# A minibinder for the FliG C-terminal domain-containing protein of Rhodospirillales

The starting design is a three-helix minibinder of 79 residues, set against a flagellar motor switch protein FliG C-terminal domain-containing protein from Rhodospirillales. Every structure and outcome here is computed, and none is measured.

Target: MKISVGRTEKGAISIAFGETKVELNMAETKTLLLELTKVLLPGAAAAKKPADRASVLVKKFRTANDVGIQKLLRVADHDDLVALLKFGENDTQLTGKIYGNMSEKSRKIFVEDLSYRFKDNISDDDLGAAVTRLAVTTRQLEDDGSLVYAES

Starting design: MKLIALLILLLILEELRELEPKSTFSDRFFDLMKSNVRKAIRKLESGEFNSRIDEEAREIIEEAIYFIRAVIAEIERNQ

The binder's first helix lies against target strand residues I3, V5 and R7 and the target helix carrying L33 and L36. Its second helix meets another target helix around R133 and V136, and its third spans both target helices. Each new design modifies the running best, initially the starting design. Residues belong to the binder unless identified as the target's.

Design 1. L11F with R58W is predicted to bind far worse than the running best. L11 sits among target V5, L32 and L33, whereas phenylalanine touches target K30 and L33, and nearby L7 loses its packing. W58 covers target L40 and L41 just as arginine does, so crowding at position 11 is the likelier cause.

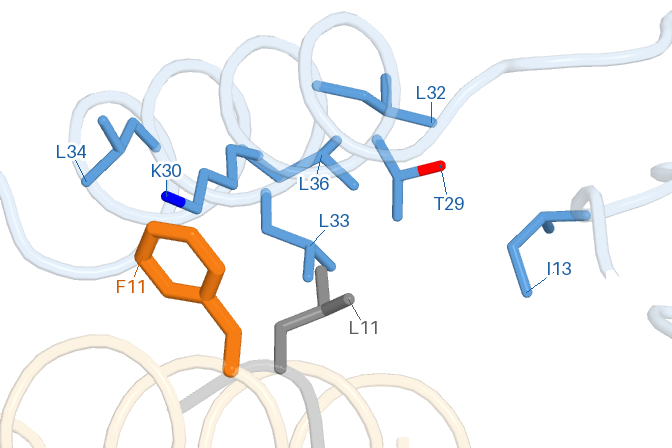
L11F is shown near target K30, L32 and L33, with the old side chain gray, the new one orange and target residues blue. In every panel, a dashed line is a polar contact in that particular model; the discussion ignores those that don't recur across predictions.

Design 2. L10S and Y66H leave predicted binding about the same. Serine still touches target V5. Histidine stays against target K48 and R53 but lacks tyrosine's hydrogen bond to the K48 backbone, suggesting that this bond is dispensable. Neither substitution is kept.

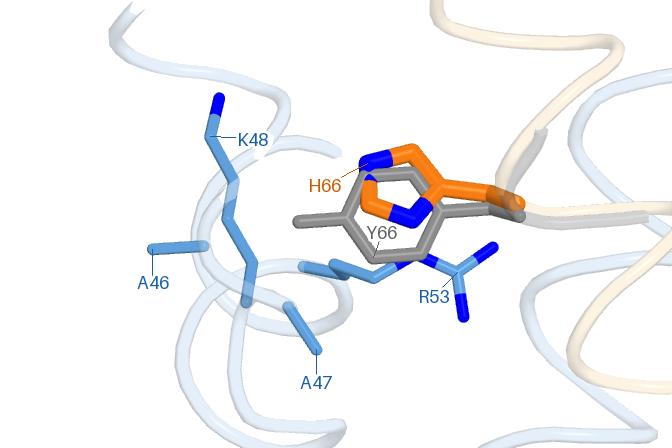
Y66H is shown beside target K48 and R53.

Design 3. With L11F and R77Y, the design is predicted to bind far worse. Phenylalanine now also reaches target I13, I15 and T29, but E14 loses its backbone hydrogen bond to target R7 and I12 leaves target L33. A larger side chain can gain contacts at its neighbours' expense. In the third helix, Y77 gives up a salt bridge to target D125, so either substitution could be responsible.

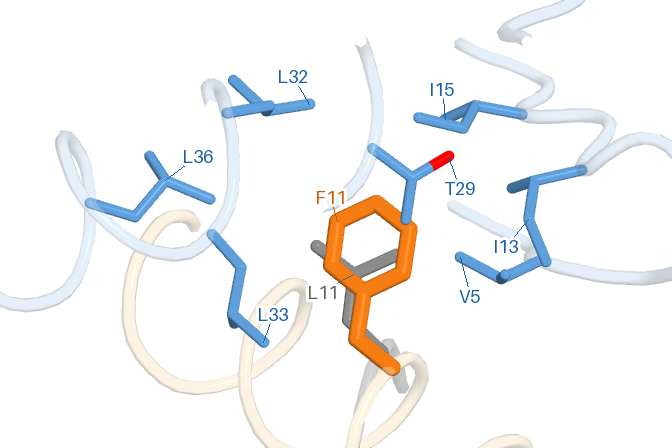
L11F appears among target V5, I13, I15, T29, L32 and L33.

Design 4. The pair F25Y and E63I is predicted to bind worse. In the loop after the first helix, Y25 hydrogen-bonds to target R133 but loses phenylalanine's contact with target A129. I63 adds nonpolar contact with target A135 and V136 but cannot keep glutamate's salt bridge to target R139, which may be a poor exchange.

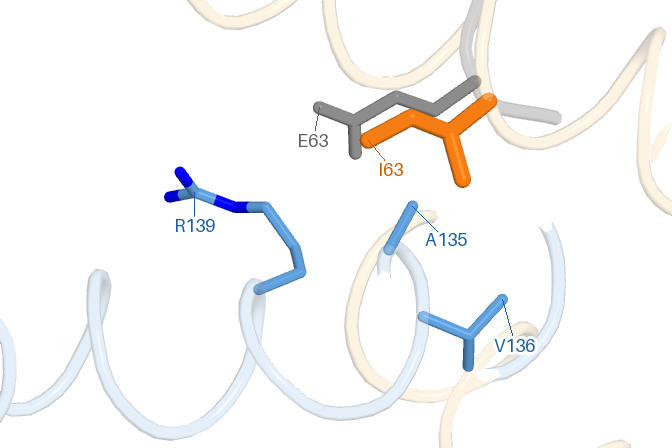
E63I is shown with target A135, V136 and R139.

Design 5. Combining F29L with R69K gives a design predicted to bind far worse. L29 still meets target R133 and adds target V136, while K69 loses arginine's hydrogen bond to the backbone of target A45. The binder shifts, taking L7 away from target I3 and F17. The two substitutions' effects cannot be separated.

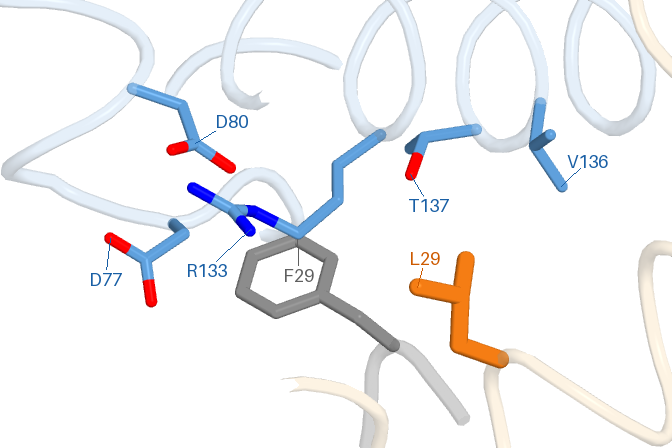
F29L is drawn near target D77, R133 and V136.

Design 6. F29Y and E63D make little difference to predicted binding. Tyrosine keeps a ring against target R133 and hydrogen-bonds to target D77, while aspartate preserves the salt bridge to target R139. Set beside designs 4 and 5, this suggests that an aromatic at 29 and an acid at 63 are what matter. The running best stays.

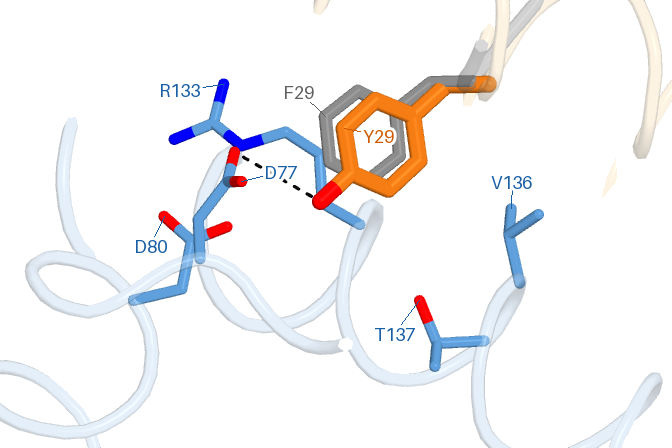
F29Y appears with target D77, R133 and V136.

Design 7. Carrying L7M and E18R, the binder is predicted to bind worse. Methionine retains leucine's partners, target I3, F17 and L36. At position 18, a salt bridge to target R7 gives way to two neighbouring positive charges, making repulsion a plausible explanation.

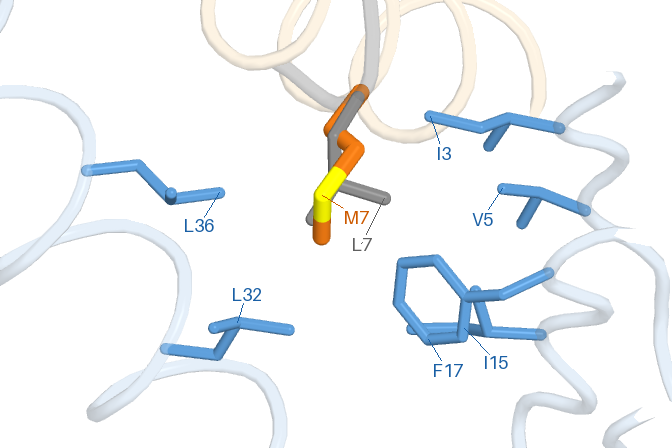
L7M is shown among target I3, F17 and L36.

Design 8. N36Q with I68W is predicted to bind far worse. Q36 stays on target R139 and adds a hydrogen bond to target D143. Tryptophan presses against target L33, which I68 only grazes, and the binder moves, losing first-helix contacts with target I3 and F17. The added bulk may fit poorly there.

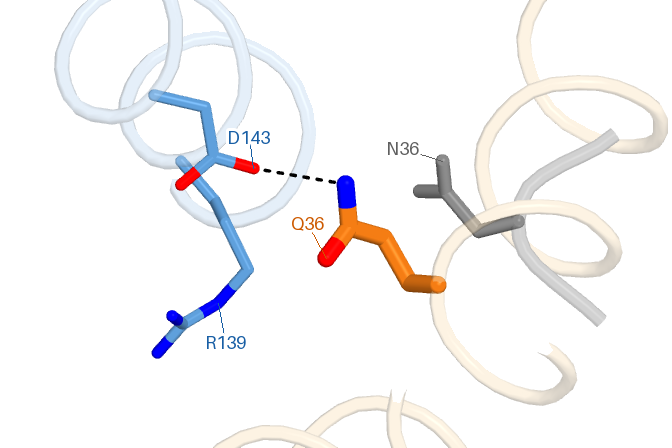
N36Q is drawn beside target R139 and D143.

Design 9. The design with M33K and E62M is predicted to bind far worse. It puts a charge where methionine lightly touches the nonpolar target V136, and removes the acid that pairs with target K48. Either could be costly, but the binder cannot be placed reliably, so its new contacts are unknown.

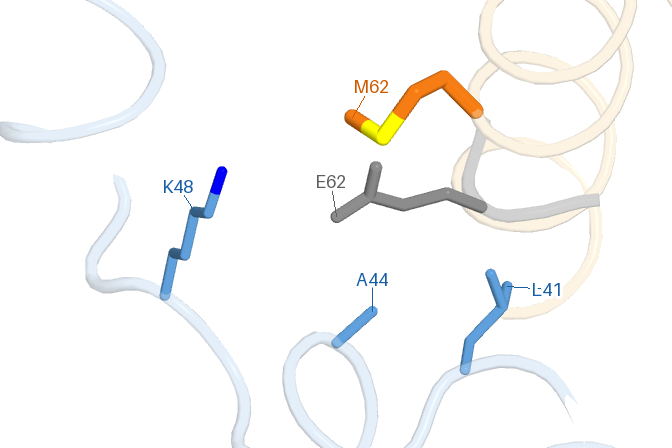
E62M is overlaid on the earlier design's pose, near target L41, A44 and K48.

Design 10. F25L plus Y66H is predicted to bind worse. Leucine loses target A129 and only brushes target R133, and the binder shifts. H66 trades contact with target K48 for a hydrogen bond to target R53. Since Y66H is tolerated in design 2, suspicion falls on the smaller side chain at 25.

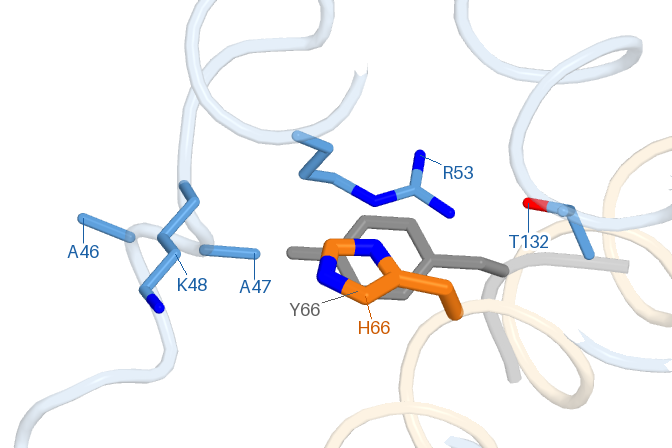
Y66H appears near target K48, R53 and T132.

Design 11. F67W and R77L yield a design predicted to bind far worse. F67 rests on target T132 and V136, where tryptophan may be too large, and leucine cannot replace the salt bridge from R77 to target D125. With no dependable model of this complex, both explanations are tentative.

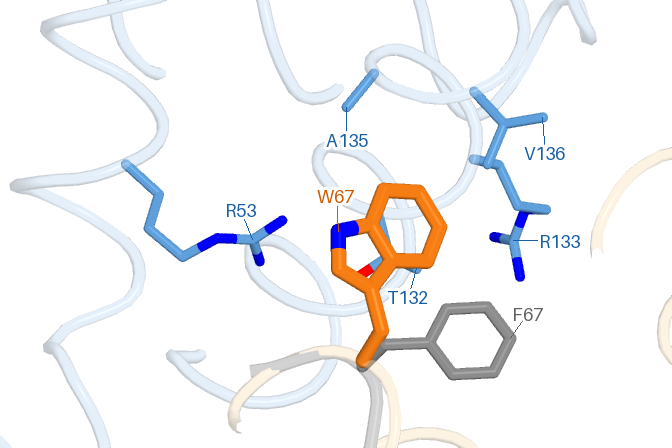
F67W is shown with target R53, T132 and V136.

Design 12. With L11V and L32M, predicted binding is essentially unchanged. Valine keeps target V5 but no longer reaches target L32 or L33. In the second helix, M32 retains target V136 and Q140, adding target T137 and a backbone hydrogen bond with target Q140. A smaller aliphatic residue seems tolerable at 11, though M32 may be compensating. Neither is carried forward.

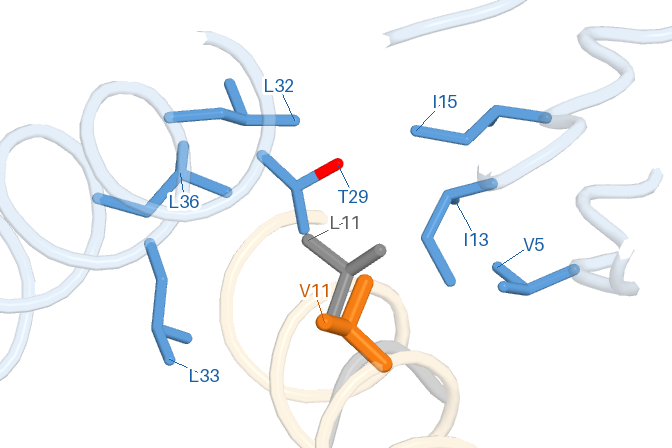
L11V is drawn among target V5, L32 and L33.

Design 13. N36Q with K39E is predicted to bind about as well as the running best, and is not kept. Q36 adds a hydrogen bond to the backbone of target V136, while E39 loses the salt bridge to target D143. Tolerance of N36Q here points to I68W as the problem in design 8. This binder also shifts off target I3 and F17, so those losses alone do not explain the earlier setbacks.

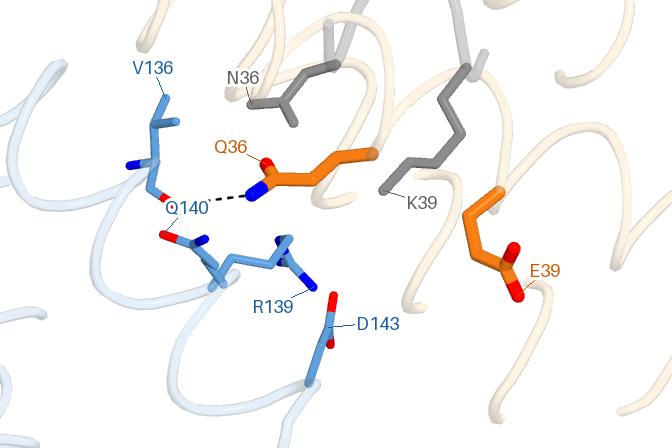
N36Q and K39E appear with target V136, R139 and D143.

Design 14. With L3D and I72E, the design is predicted to bind better. I72 hardly reaches target K30, whereas glutamate forms a salt bridge with it. D3 touches target I3 as leucine does, and E56 no longer lies close to the like charge of target D143. The new charge pair is a plausible source of the gain, though it is not tested alone. Both substitutions enter the running best.

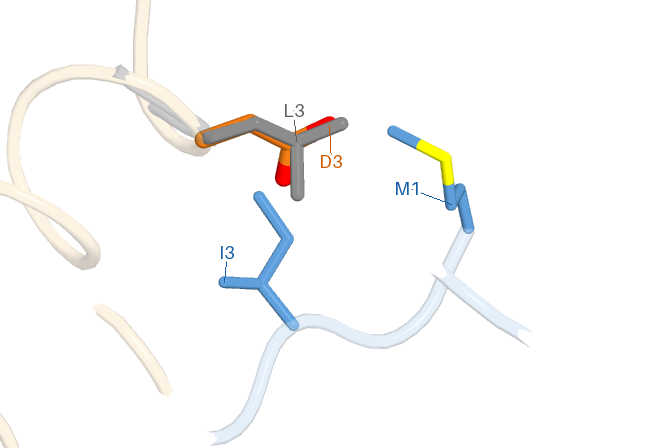
L3D is shown beside target M1 and I3.

Design 15. E14D with E63Q is predicted to bind worse than the new running best. The shorter D14 keeps the salt bridge to target R7 but loses the backbone hydrogen bond. Q63 exchanges its salt bridge to target R139 for a hydrogen bond to the backbone of target A135. This again fits a preference for an acid at 63, although D14 may contribute.

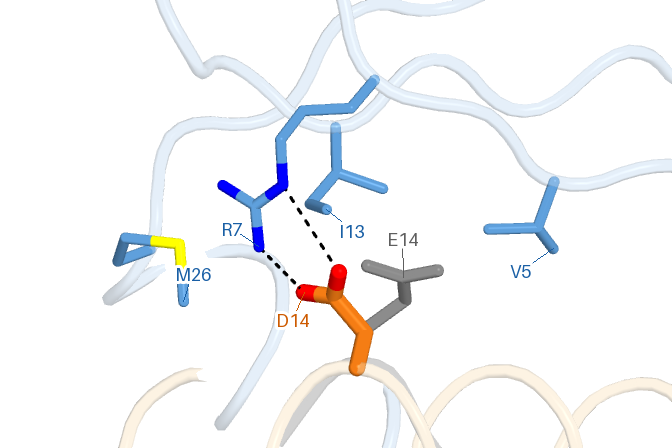
E14D is drawn near target R7 and I13.

Design 16. Introducing L11E and R77E gives a design predicted to bind far worse. E11 loses leucine's hold on the nonpolar target V5, L32 and L33, and E77 faces target D125 with a like charge instead of a salt bridge. The binder shifts and L7 loses its packing. Both acids appear mismatched to their surroundings.

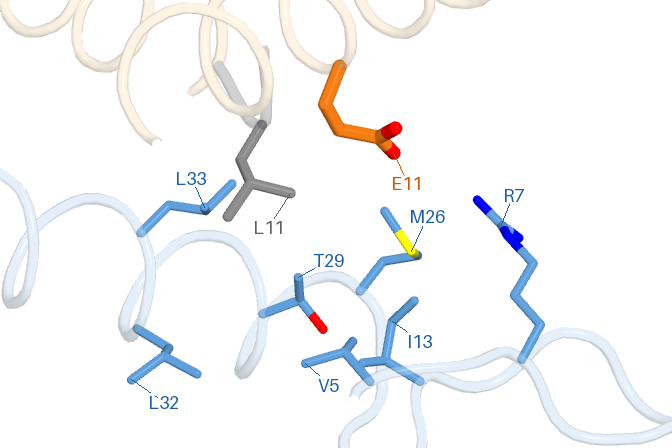
L11E appears among target V5, L32 and L33.

Design 17. The pair L11Q and E15P is predicted to bind far worse. Glutamine brings a polar group to leucine's hydrophobic site. E15 only skims target M26 and K30, but proline lacks a backbone NH and may disrupt the first helix. The binder's placement is too uncertain to check either idea.

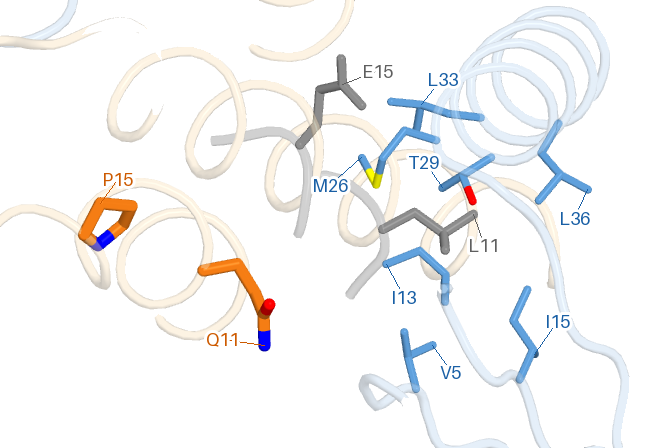
L11Q and E15P are overlaid on the earlier design's pose, near target V5, M26 and L33.

Design 18. E18D and R28K leave predicted binding roughly level. D18 still touches target M26 but loses the salt bridge to target R7. K28 keeps the hydrogen bond to the backbone of target V75 and gains a salt bridge to target D77. Gain and loss may cancel, and neither substitution is retained.

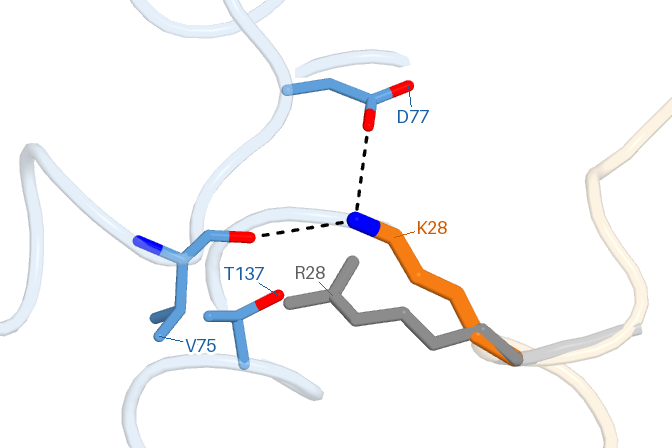
R28K is shown with target V75 and D77.

Design 19. M1S with F25W is predicted to bind better. Serine, like methionine, scarcely meets target L40. Tryptophan keeps phenylalanine's contacts with target A129 and R133 and extends to target T132, so its broader ring is the likelier contributor. Although E56 is again near target D143, both substitutions join the running best.

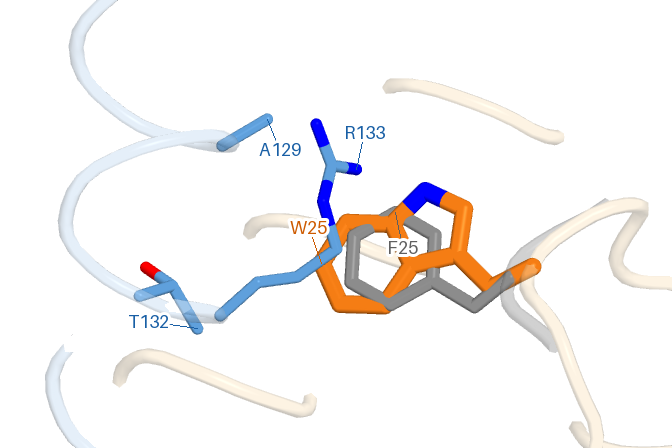
F25W is drawn beside target A129, T132 and R133.

Design 19 is the best overall, carrying M1S, L3D, F25W and I72E. It is predicted to bind far better than the starting design, and its interface is modelled with confidence.

Final design: SKDIALLILLLILEELRELEPKSTWSDRFFDLMKSNVRKAIRKLESGEFNSRIDEEAREIIEEAIYFIRAVEAEIERNQ

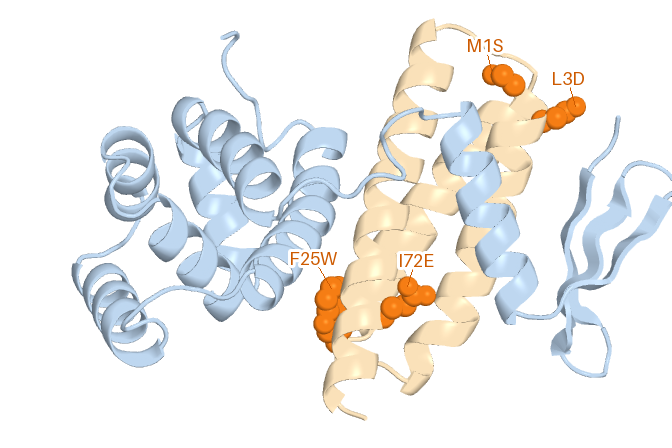
The final complex is shown with the target pale blue, the binder pale orange and side chains that differ from the start as orange spheres.

The predictions favor a hydrophobic first-helix face, with L7, I8, L11 and I12 covering the target's strands and the helix around target L33. Position 11 appears to need a modest aliphatic side chain, leucine or perhaps valine. Against target A129 to V136, they favor aromatics: tryptophan at 25, phenylalanine or tyrosine at 29, and phenylalanine at 67. Around this packing they favor complementary charges, with E14 and E18 near target R7, an acid at 63 for target R139, E72 for target K30 and probably R77 for target D125.

Because substitutions come in pairs, these preferences are inferences, as are the things to avoid. The predictions argue against aromatic or polar residues at 11, leucine at 25 or 29, tyrosine at 25, tryptophan at 67 or 68, a neutral residue at 63, proline within the first helix, and charge reversals facing target R7 or D125.